# Fitting a minibinder to ribosomal protein uS7

How can two helices grip a surface that mixes greasy side chains with charges of both signs? This site on the bacterial small ribosomal subunit protein uS7 asks a binder to cover methionine and aromatic rings while leaving nearby polar groups with partners or water.

Target sequence: MSTKGNVTVAIKSERIAKFANYIMKEGKKTLAMKILSNTFEAIKQKGHENPEEVFEKAFENVMPRIEVRPKRVGGSIYQVPQEVKPKRQFALAVRWILESARSKSGGEFSNFLAQELIEASQETGNAVKKKLETYKMAEANKAFARFANNR

Starting binder: SEEIKEEIREAARKNYKVMTELMEDKREKLKELYAIGAKKVPKDIAETKRELREFQRNLPLNMRGFAKLLAEQ

The predicted pose of the binder on its target:
Amino acid sequence: MSTKGNVTVAIKSERIAKFANYIMKEGKKTLAMKILSNTFEAIKQKGHENPEEVFEKAFENVMPRIEVRPKRVGGSIYQVPQEVKPKRQFALAVRWILESARSKSGGEFSNFLAQELIEASQETGNAVKKKLETYKMAEANKAFARFANNR
Amino acid sequence: SEEIKEEIREAARKNYKVMTELMEDKREKLKELYAIGAKKVPKDIAETKRELREFQRNLPLNMRGFAKLLAEQ
Repeated sequence: MSTKGNVTVAIKSERIAKFANYIMKEGKKTLAMKILSNTFEAIKQKGHENPEEVFEKAFENVMPRIEVRPKRVGGSIYQVPQEVKPKRQFALAVRWILESARSKSGGEFSNFLAQELIEASQETGNAVKKKLETYKMAEANKAFARFANNR
Repeated sequence: SEEIKEEIREAARKNYKVMTELMEDKREKLKELYAIGAKKVPKDIAETKRELREFQRNLPLNMRGFAKLLAEQ
């Protein structure tokens, strides 16, 4: 019996596997994997030889390390900068990338998603802009950082 | 101390400037989206409006927070 017959084989990149789950609707994993494959092929067709590297760079650029969250302190609500835990960093980045691609029309979703990933890997595009706005908010609220509970 | 009060005032001025700049950025983005056409980008318009409303709500909360910090000095 091969090792694949007895153990769920880990996908080469854990982030890519998790990303496919966010694409998935109604448990249609085969369709989500096809969308992801088409997305990676579109990245290649746009001149990027290694779509996995584009994907990893895109997420490196979009995943926020800090955000502001409302917090009640002494009867008042403050917009408090807080560190973002790794699982949420990924979830936010996925959300911003998918929202950008899903907002477009007049073409294939996989092409819109490929373009967003390429732009994010180059430190531009809607998802990176959202990350940068989040950072501007955190910096603007730095005086409230003492109210954070980053455990 | 008077040094701490001045630090709080400077932080409030910076917060006000950054928040108003972010709100203006969203207003400019709305102009661009409407120029494209509301039927072509309805989700982008809705999200940008939501973000603008959130900044508009949070700015006075932040300013009241700075005023409370100053009063405690």

Every structure and outcome here is computed, and none is measured. Each step edits the parent, meaning the best design so far. Residues numbered up to 73 are the binder's, and all higher numbers are the target's.

## Step 1

Is binding lost with M19Y and E47L? Yes, predicted binding falls sharply. In the parent, M19 rests against the target's M137, and E47 lies near the like-charged E99. The variant has no reliable pose, so contacts cannot explain the loss.

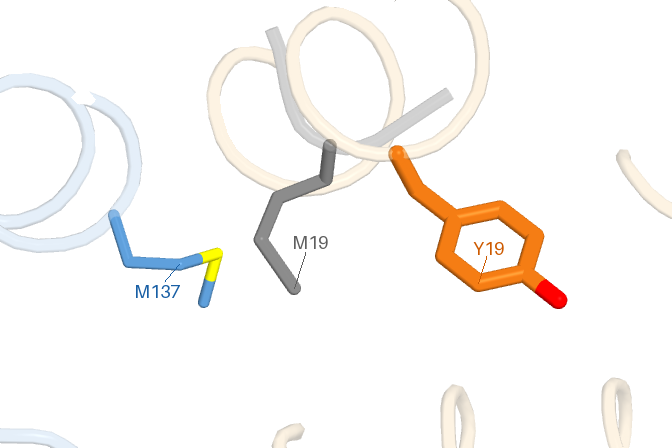
M19Y beside target M137, with the old side chain gray, the new one orange and the target blue. These views use one predicted model apiece and draw its polar contacts as dashes; the text follows the consensus of the predictions, so the two can differ.

## Step 2

After D25L and K26F, does the binder hold the target more or less avidly? Far less avidly, the prediction suggests, and its placement becomes uncertain. On helix 1, D25 only grazes K136, but K26 forms a salt bridge with E133. Losing that charge pair may contribute.

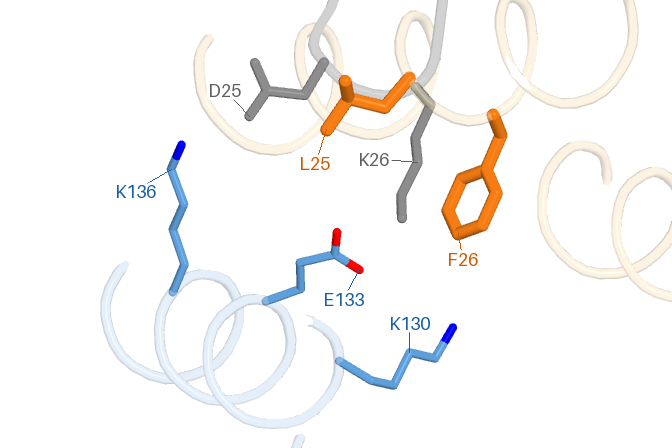
K26F and D25L with target K130, E133 and K136.

## Step 3

Would D44L and E51H be worth keeping? No, modelled binding drops steeply, with no dependable pose. On the parent's helix 2, D44 hydrogen-bonds to S103 and E51 pairs with K130. Both carboxylates disappear together, so neither edit can be singled out.

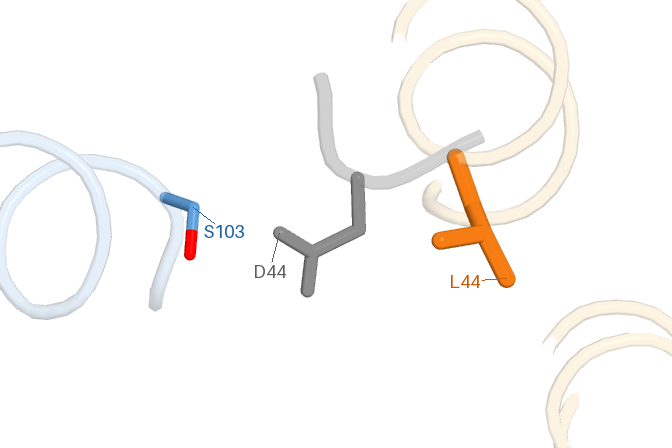
D44L near target S103, with the variant laid onto the parent's pose.

## Step 4

Is binding lost with M19Y and G65Q? No, a large gain is predicted, and this becomes the parent. On helix 1, Y19 keeps methionine's contact with M137 and adds a hydrogen bond to N141. On helix 2, Q65 lies against Y78 and F144, which glycine hardly reaches, and hydrogen-bonds to the I77 backbone.

The binder shifts, bringing I8 onto F147 and L69 onto Y78 while L22 leaves M137. Both edits combine packing with a polar bond, so either could drive the gain.

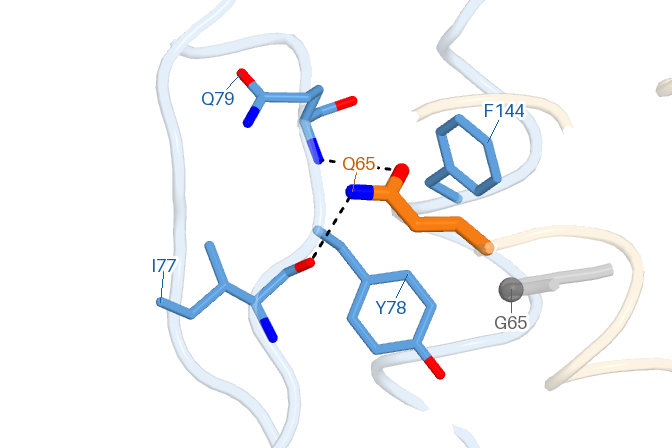
G65Q with target I77, Y78, Q79 and F144.

## Step 5

After N15H, is binding tighter or looser? Looser, by prediction. Histidine retains this helix 1 position's hydrogen bonds to N141 and the A140 backbone, yet L69 loses Y78. The larger ring may nudge the binder, though the local contacts offer no clear explanation.

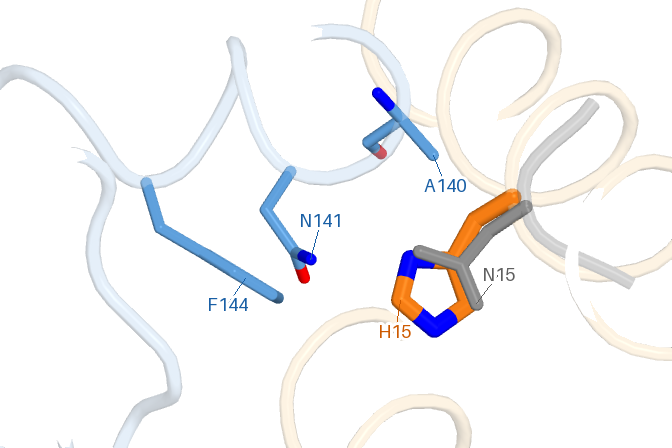
N15H with target A140, N141 and F144.

## Step 6

If N62V were adopted, would it be worth keeping? No, computed binding declines greatly. N62 on helix 2 lies against F144, whereas valine finds no lasting partner. The Y19 bond to N141 and the I8 contact with F147 also vanish, suggesting that branched, nonpolar valine fits poorly here.

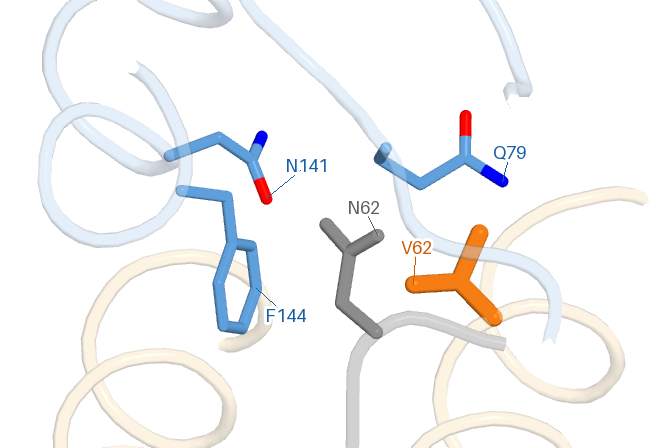
N62V with target Q79, N141 and F144.

## Step 7

Is binding lost with N62G and E72W? Yes, predicted binding declines. Glycine gives up the F144 contact, and W72 finds no steady hold where E72 skims Y78 and R151. I8 and L69 also lose aromatic partners. The result again hints that N62 matters.

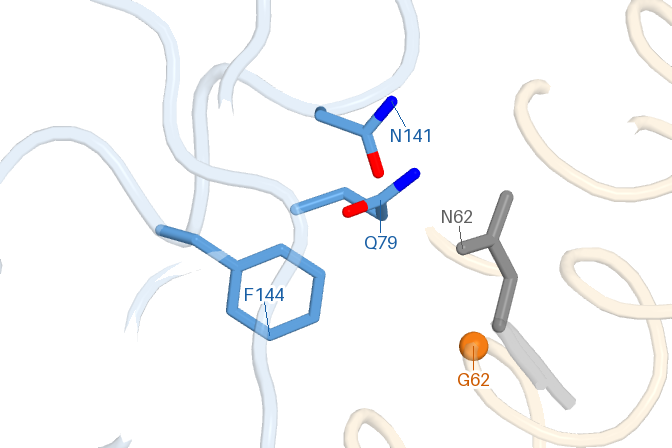
N62G with target Q79, N141 and F144.

## Step 8

After L22Y, does the binder bind more or less avidly? Much less avidly in the model, which gives no trustworthy pose. L22 on helix 1 sits against E133, and a bulky ring may not fit that space.

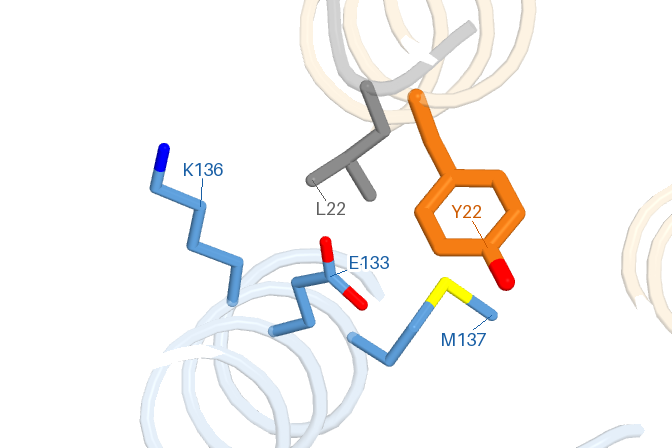
L22Y with target E133, K136 and M137.

## Step 9

Are E54P and Q73I worth adopting? No, expected binding falls heavily and the pose is unresolved. E54 only brushes K130, as the terminal Q73 does R151. With so little contact at stake, proline's disruption of helix 2 is a plausible cause.

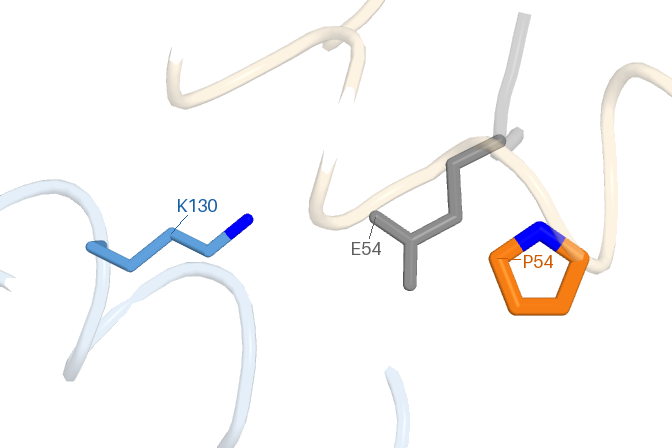
E54P near target K130, with the variant laid onto the parent's pose.

## Step 10

Is binding lost with L22K and K68N? Yes, a large loss is predicted. K22 forms a salt bridge with E133 and touches M137, but the binder shifts: K26 loses E133 and K43 leaves S103. N68 also lacks lysine's hydrogen bond to S76. The new bridge may simply displace an existing one.

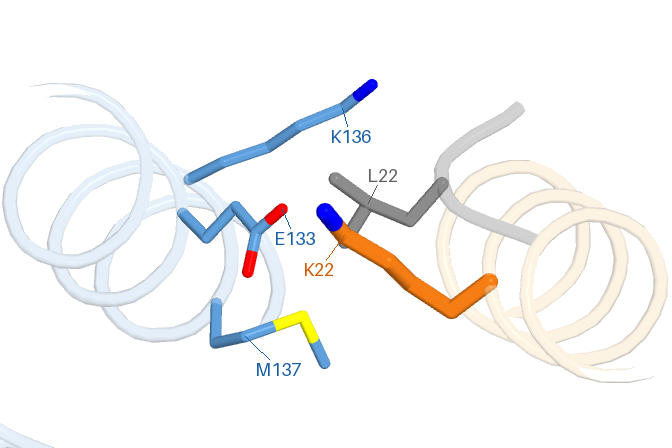
L22K with target E133, K136 and M137.

## Step 11

After K14R and K68N, is binding stronger or weaker? Apparently neither; predicted binding looks unchanged, and the parent stays. Position 14 loses its salt bridge to E139, and position 68 its bond to S76. Both seem dispensable, which points toward L22K as the main trouble in step 10.

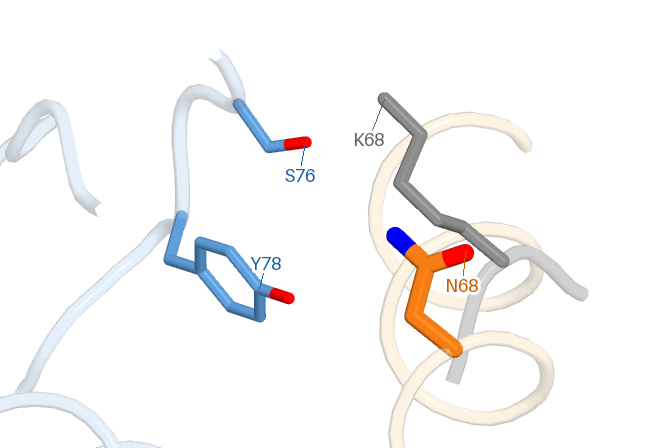
K68N with target S76 and Y78.

## Step 12

Would D44E be worth keeping? Yes, modelled binding improves, and the edit carries forward. D44 has a hydrogen bond to S103 and a salt bridge to K104. E44 instead lies along K104 and bonds to S103 backbone to backbone. The extra methylene may let this end of helix 2 settle better while keeping its charge.

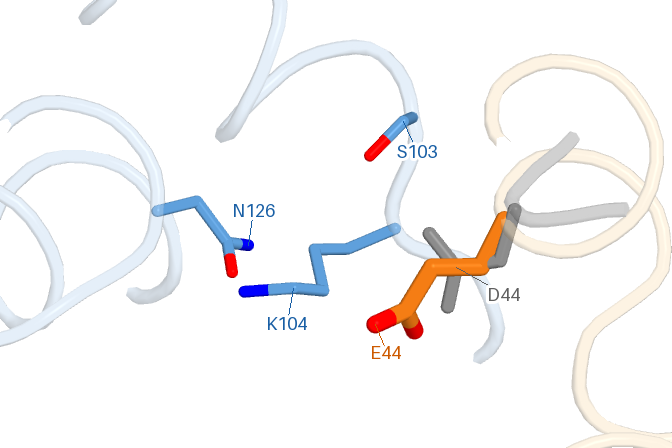
D44E with target S103, K104 and N126.

## Step 13

Is binding lost with E44L and K68Q? Yes, computed binding declines. Leucine touches S103 but loses the backbone bond and the K104 contact. Q68 surrenders only glancing contacts with S76 and Y78, while L69 leaves A148. Position 44 is the likelier cause, though it is not isolated.

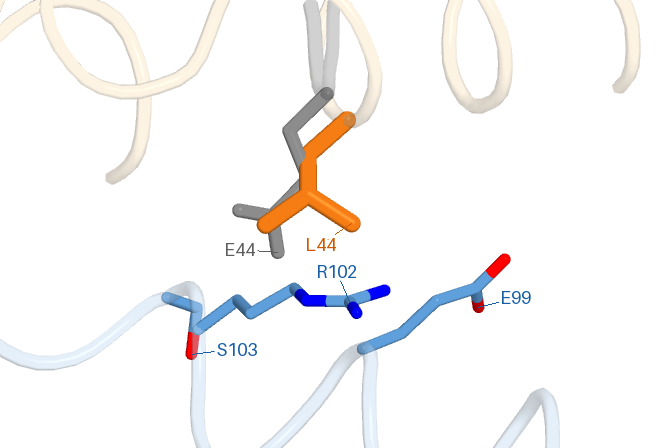
E44L with target E99, R102 and S103, with the old binder laid onto the new pose.

## Step 14

After Y16K, does the binder bind more or less avidly? About equally, by prediction, so the parent stands. Neither side chain makes lasting target contact from this helix 1 position, which probably explains the tolerance.

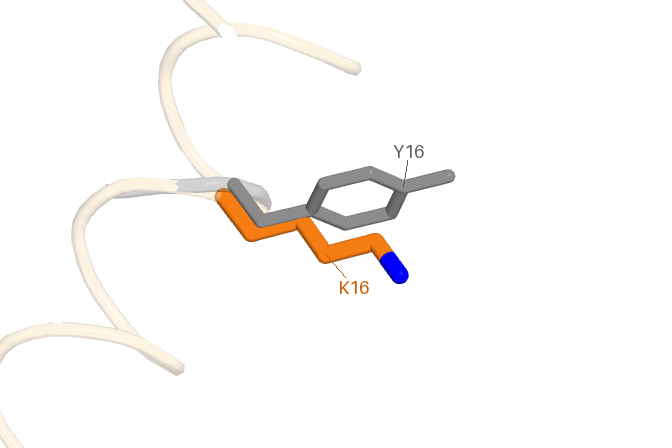
Y16K, with no target residue close enough to be drawn.

## Step 15

If E47L and N58L were adopted, would they be worth keeping? Yes, predicted binding improves, and both helix 2 edits join the parent. L47 removes an acid near E99 and rests on S103. L58 meets Q79, where the parent's asparagine has no steady partner.

Less repulsion and added packing could both help. Y19 and L47, which fare badly together in step 1, now coexist, so their effect seems to depend on the surrounding sequence.

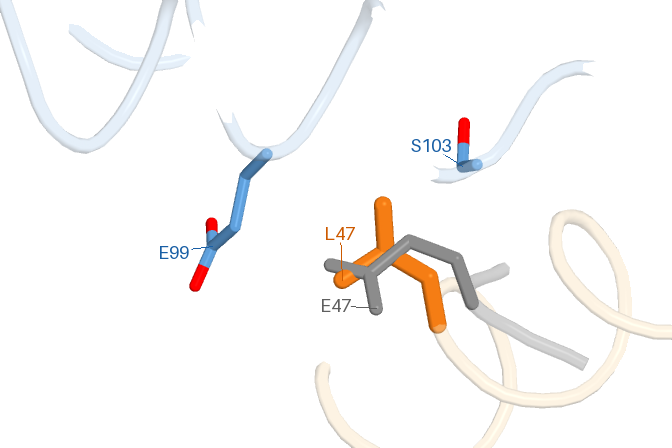
E47L with target E99 and S103.

## Step 16

Is binding lost with N15L and Q65W? Yes, it is expected to weaken. L15 contacts A140, N141 and F144, and W65 contacts Y78, F144 and A148. However, N15's hydrogen bonds to A140 and N141 disappear, as does Q65's to Y78. The added nonpolar surface apparently cannot replace them.

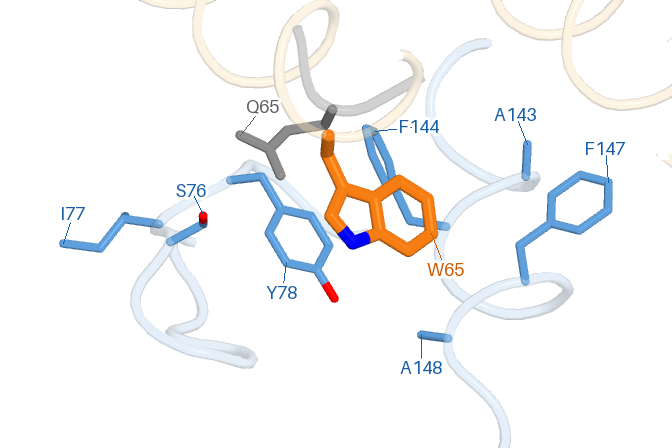
Q65W with target residues including Y78, F144 and A148.

## Step 17

After L22Y and E44A, is the grip tighter or looser? Far looser, in the model. Y22 still lies against E133, but A44 scarcely reaches S103 and loses glutamate's backbone bond there and its salt bridge to K104. L22Y is damaging alone in step 8, so alanine's share is unclear.

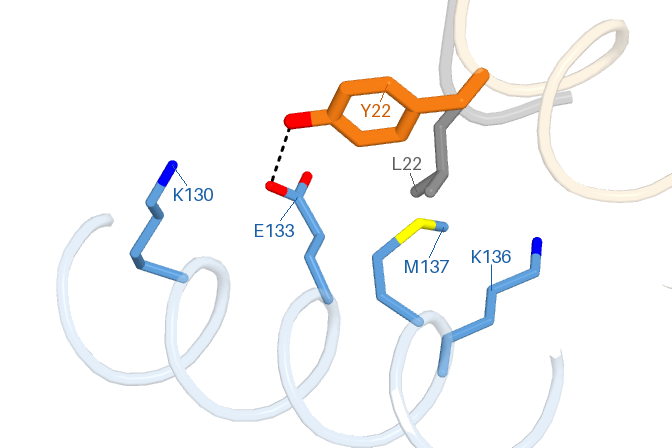
L22Y with target K130, E133, K136 and M137.

## Step 18

Would E44T and L61F be worth keeping? No, predicted binding drops sharply, leaving no credible pose. Threonine lacks the reach and charge that E44 offers K104, while phenylalanine adds bulk where L61 just grazes Q79. Either could be responsible.

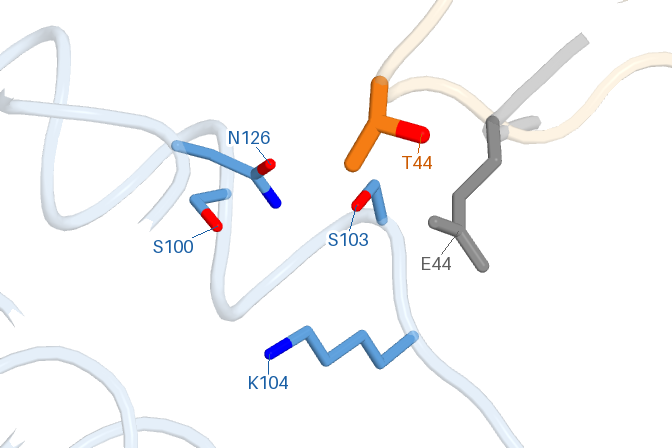
E44T with target S100, S103, K104 and N126.

## Step 19

Is binding lost with K40Q and L61K? No, computed binding is about preserved, and the parent is retained. Loop position 40 skims S105 either way. K61 settles against Q79 and E72 pairs with R151, but L58 loses Q79, so the changes may cancel.

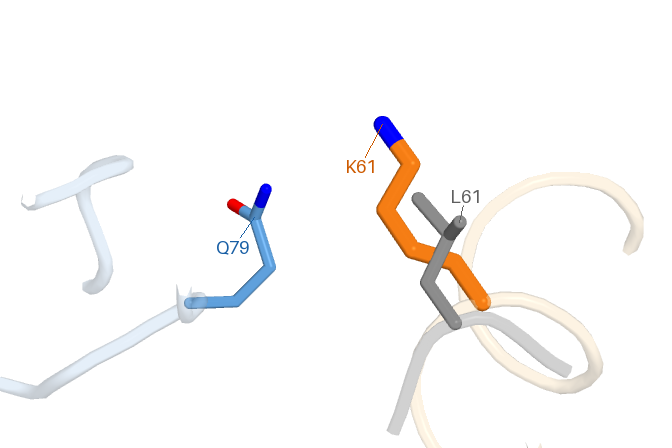
L61K with target Q79.

## What does this target want?

The best design comes from step 15 and carries M19Y, D44E, E47L, N58L and G65Q. It has a confidently modelled interface and is predicted to bind far better than the start.

Final sequence: SEEIKEEIREAARKNYKVYTELMEDKREKLKELYAIGAKKVPKEIALTKRELREFQRLLPLNMRQFAKLLAEQ

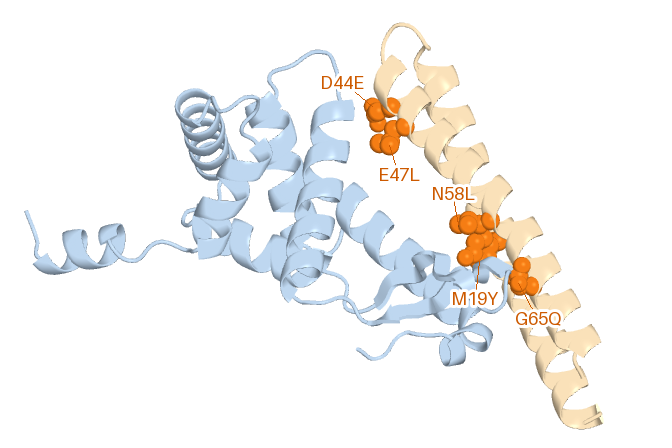
The final complex, with the target pale blue, the binder pale orange and side chains that differ from the start as orange spheres.

On binder helix 1, the predictions favor packing combined with hydrogen bonds: N15 against the target's A140 and N141, and Y19 against M137 and N141. They also favor leucine at 22 beside a lysine at 26 that pairs with E133.

On helix 2, they favor glutamate at 44 for S103 and K104, an acid at 51 for K130, and leucines at 47 and 58 against S103 and Q79. The target's aromatic patch at Y78 and F144 takes the amides N62 and Q65, alongside nonpolar F66 and L69. Those last two, like F55 on M137, are never varied, and several other preferences rest on paired edits.

Positions 14, 16, 40, 61 and 68 tolerate at least one substitution. The predictions argue against tyrosine or lysine at 22, valine or glycine at 62, histidine at 15, proline within helix 2, and trading the hydrogen bonds at 15 and 65 for nonpolar bulk.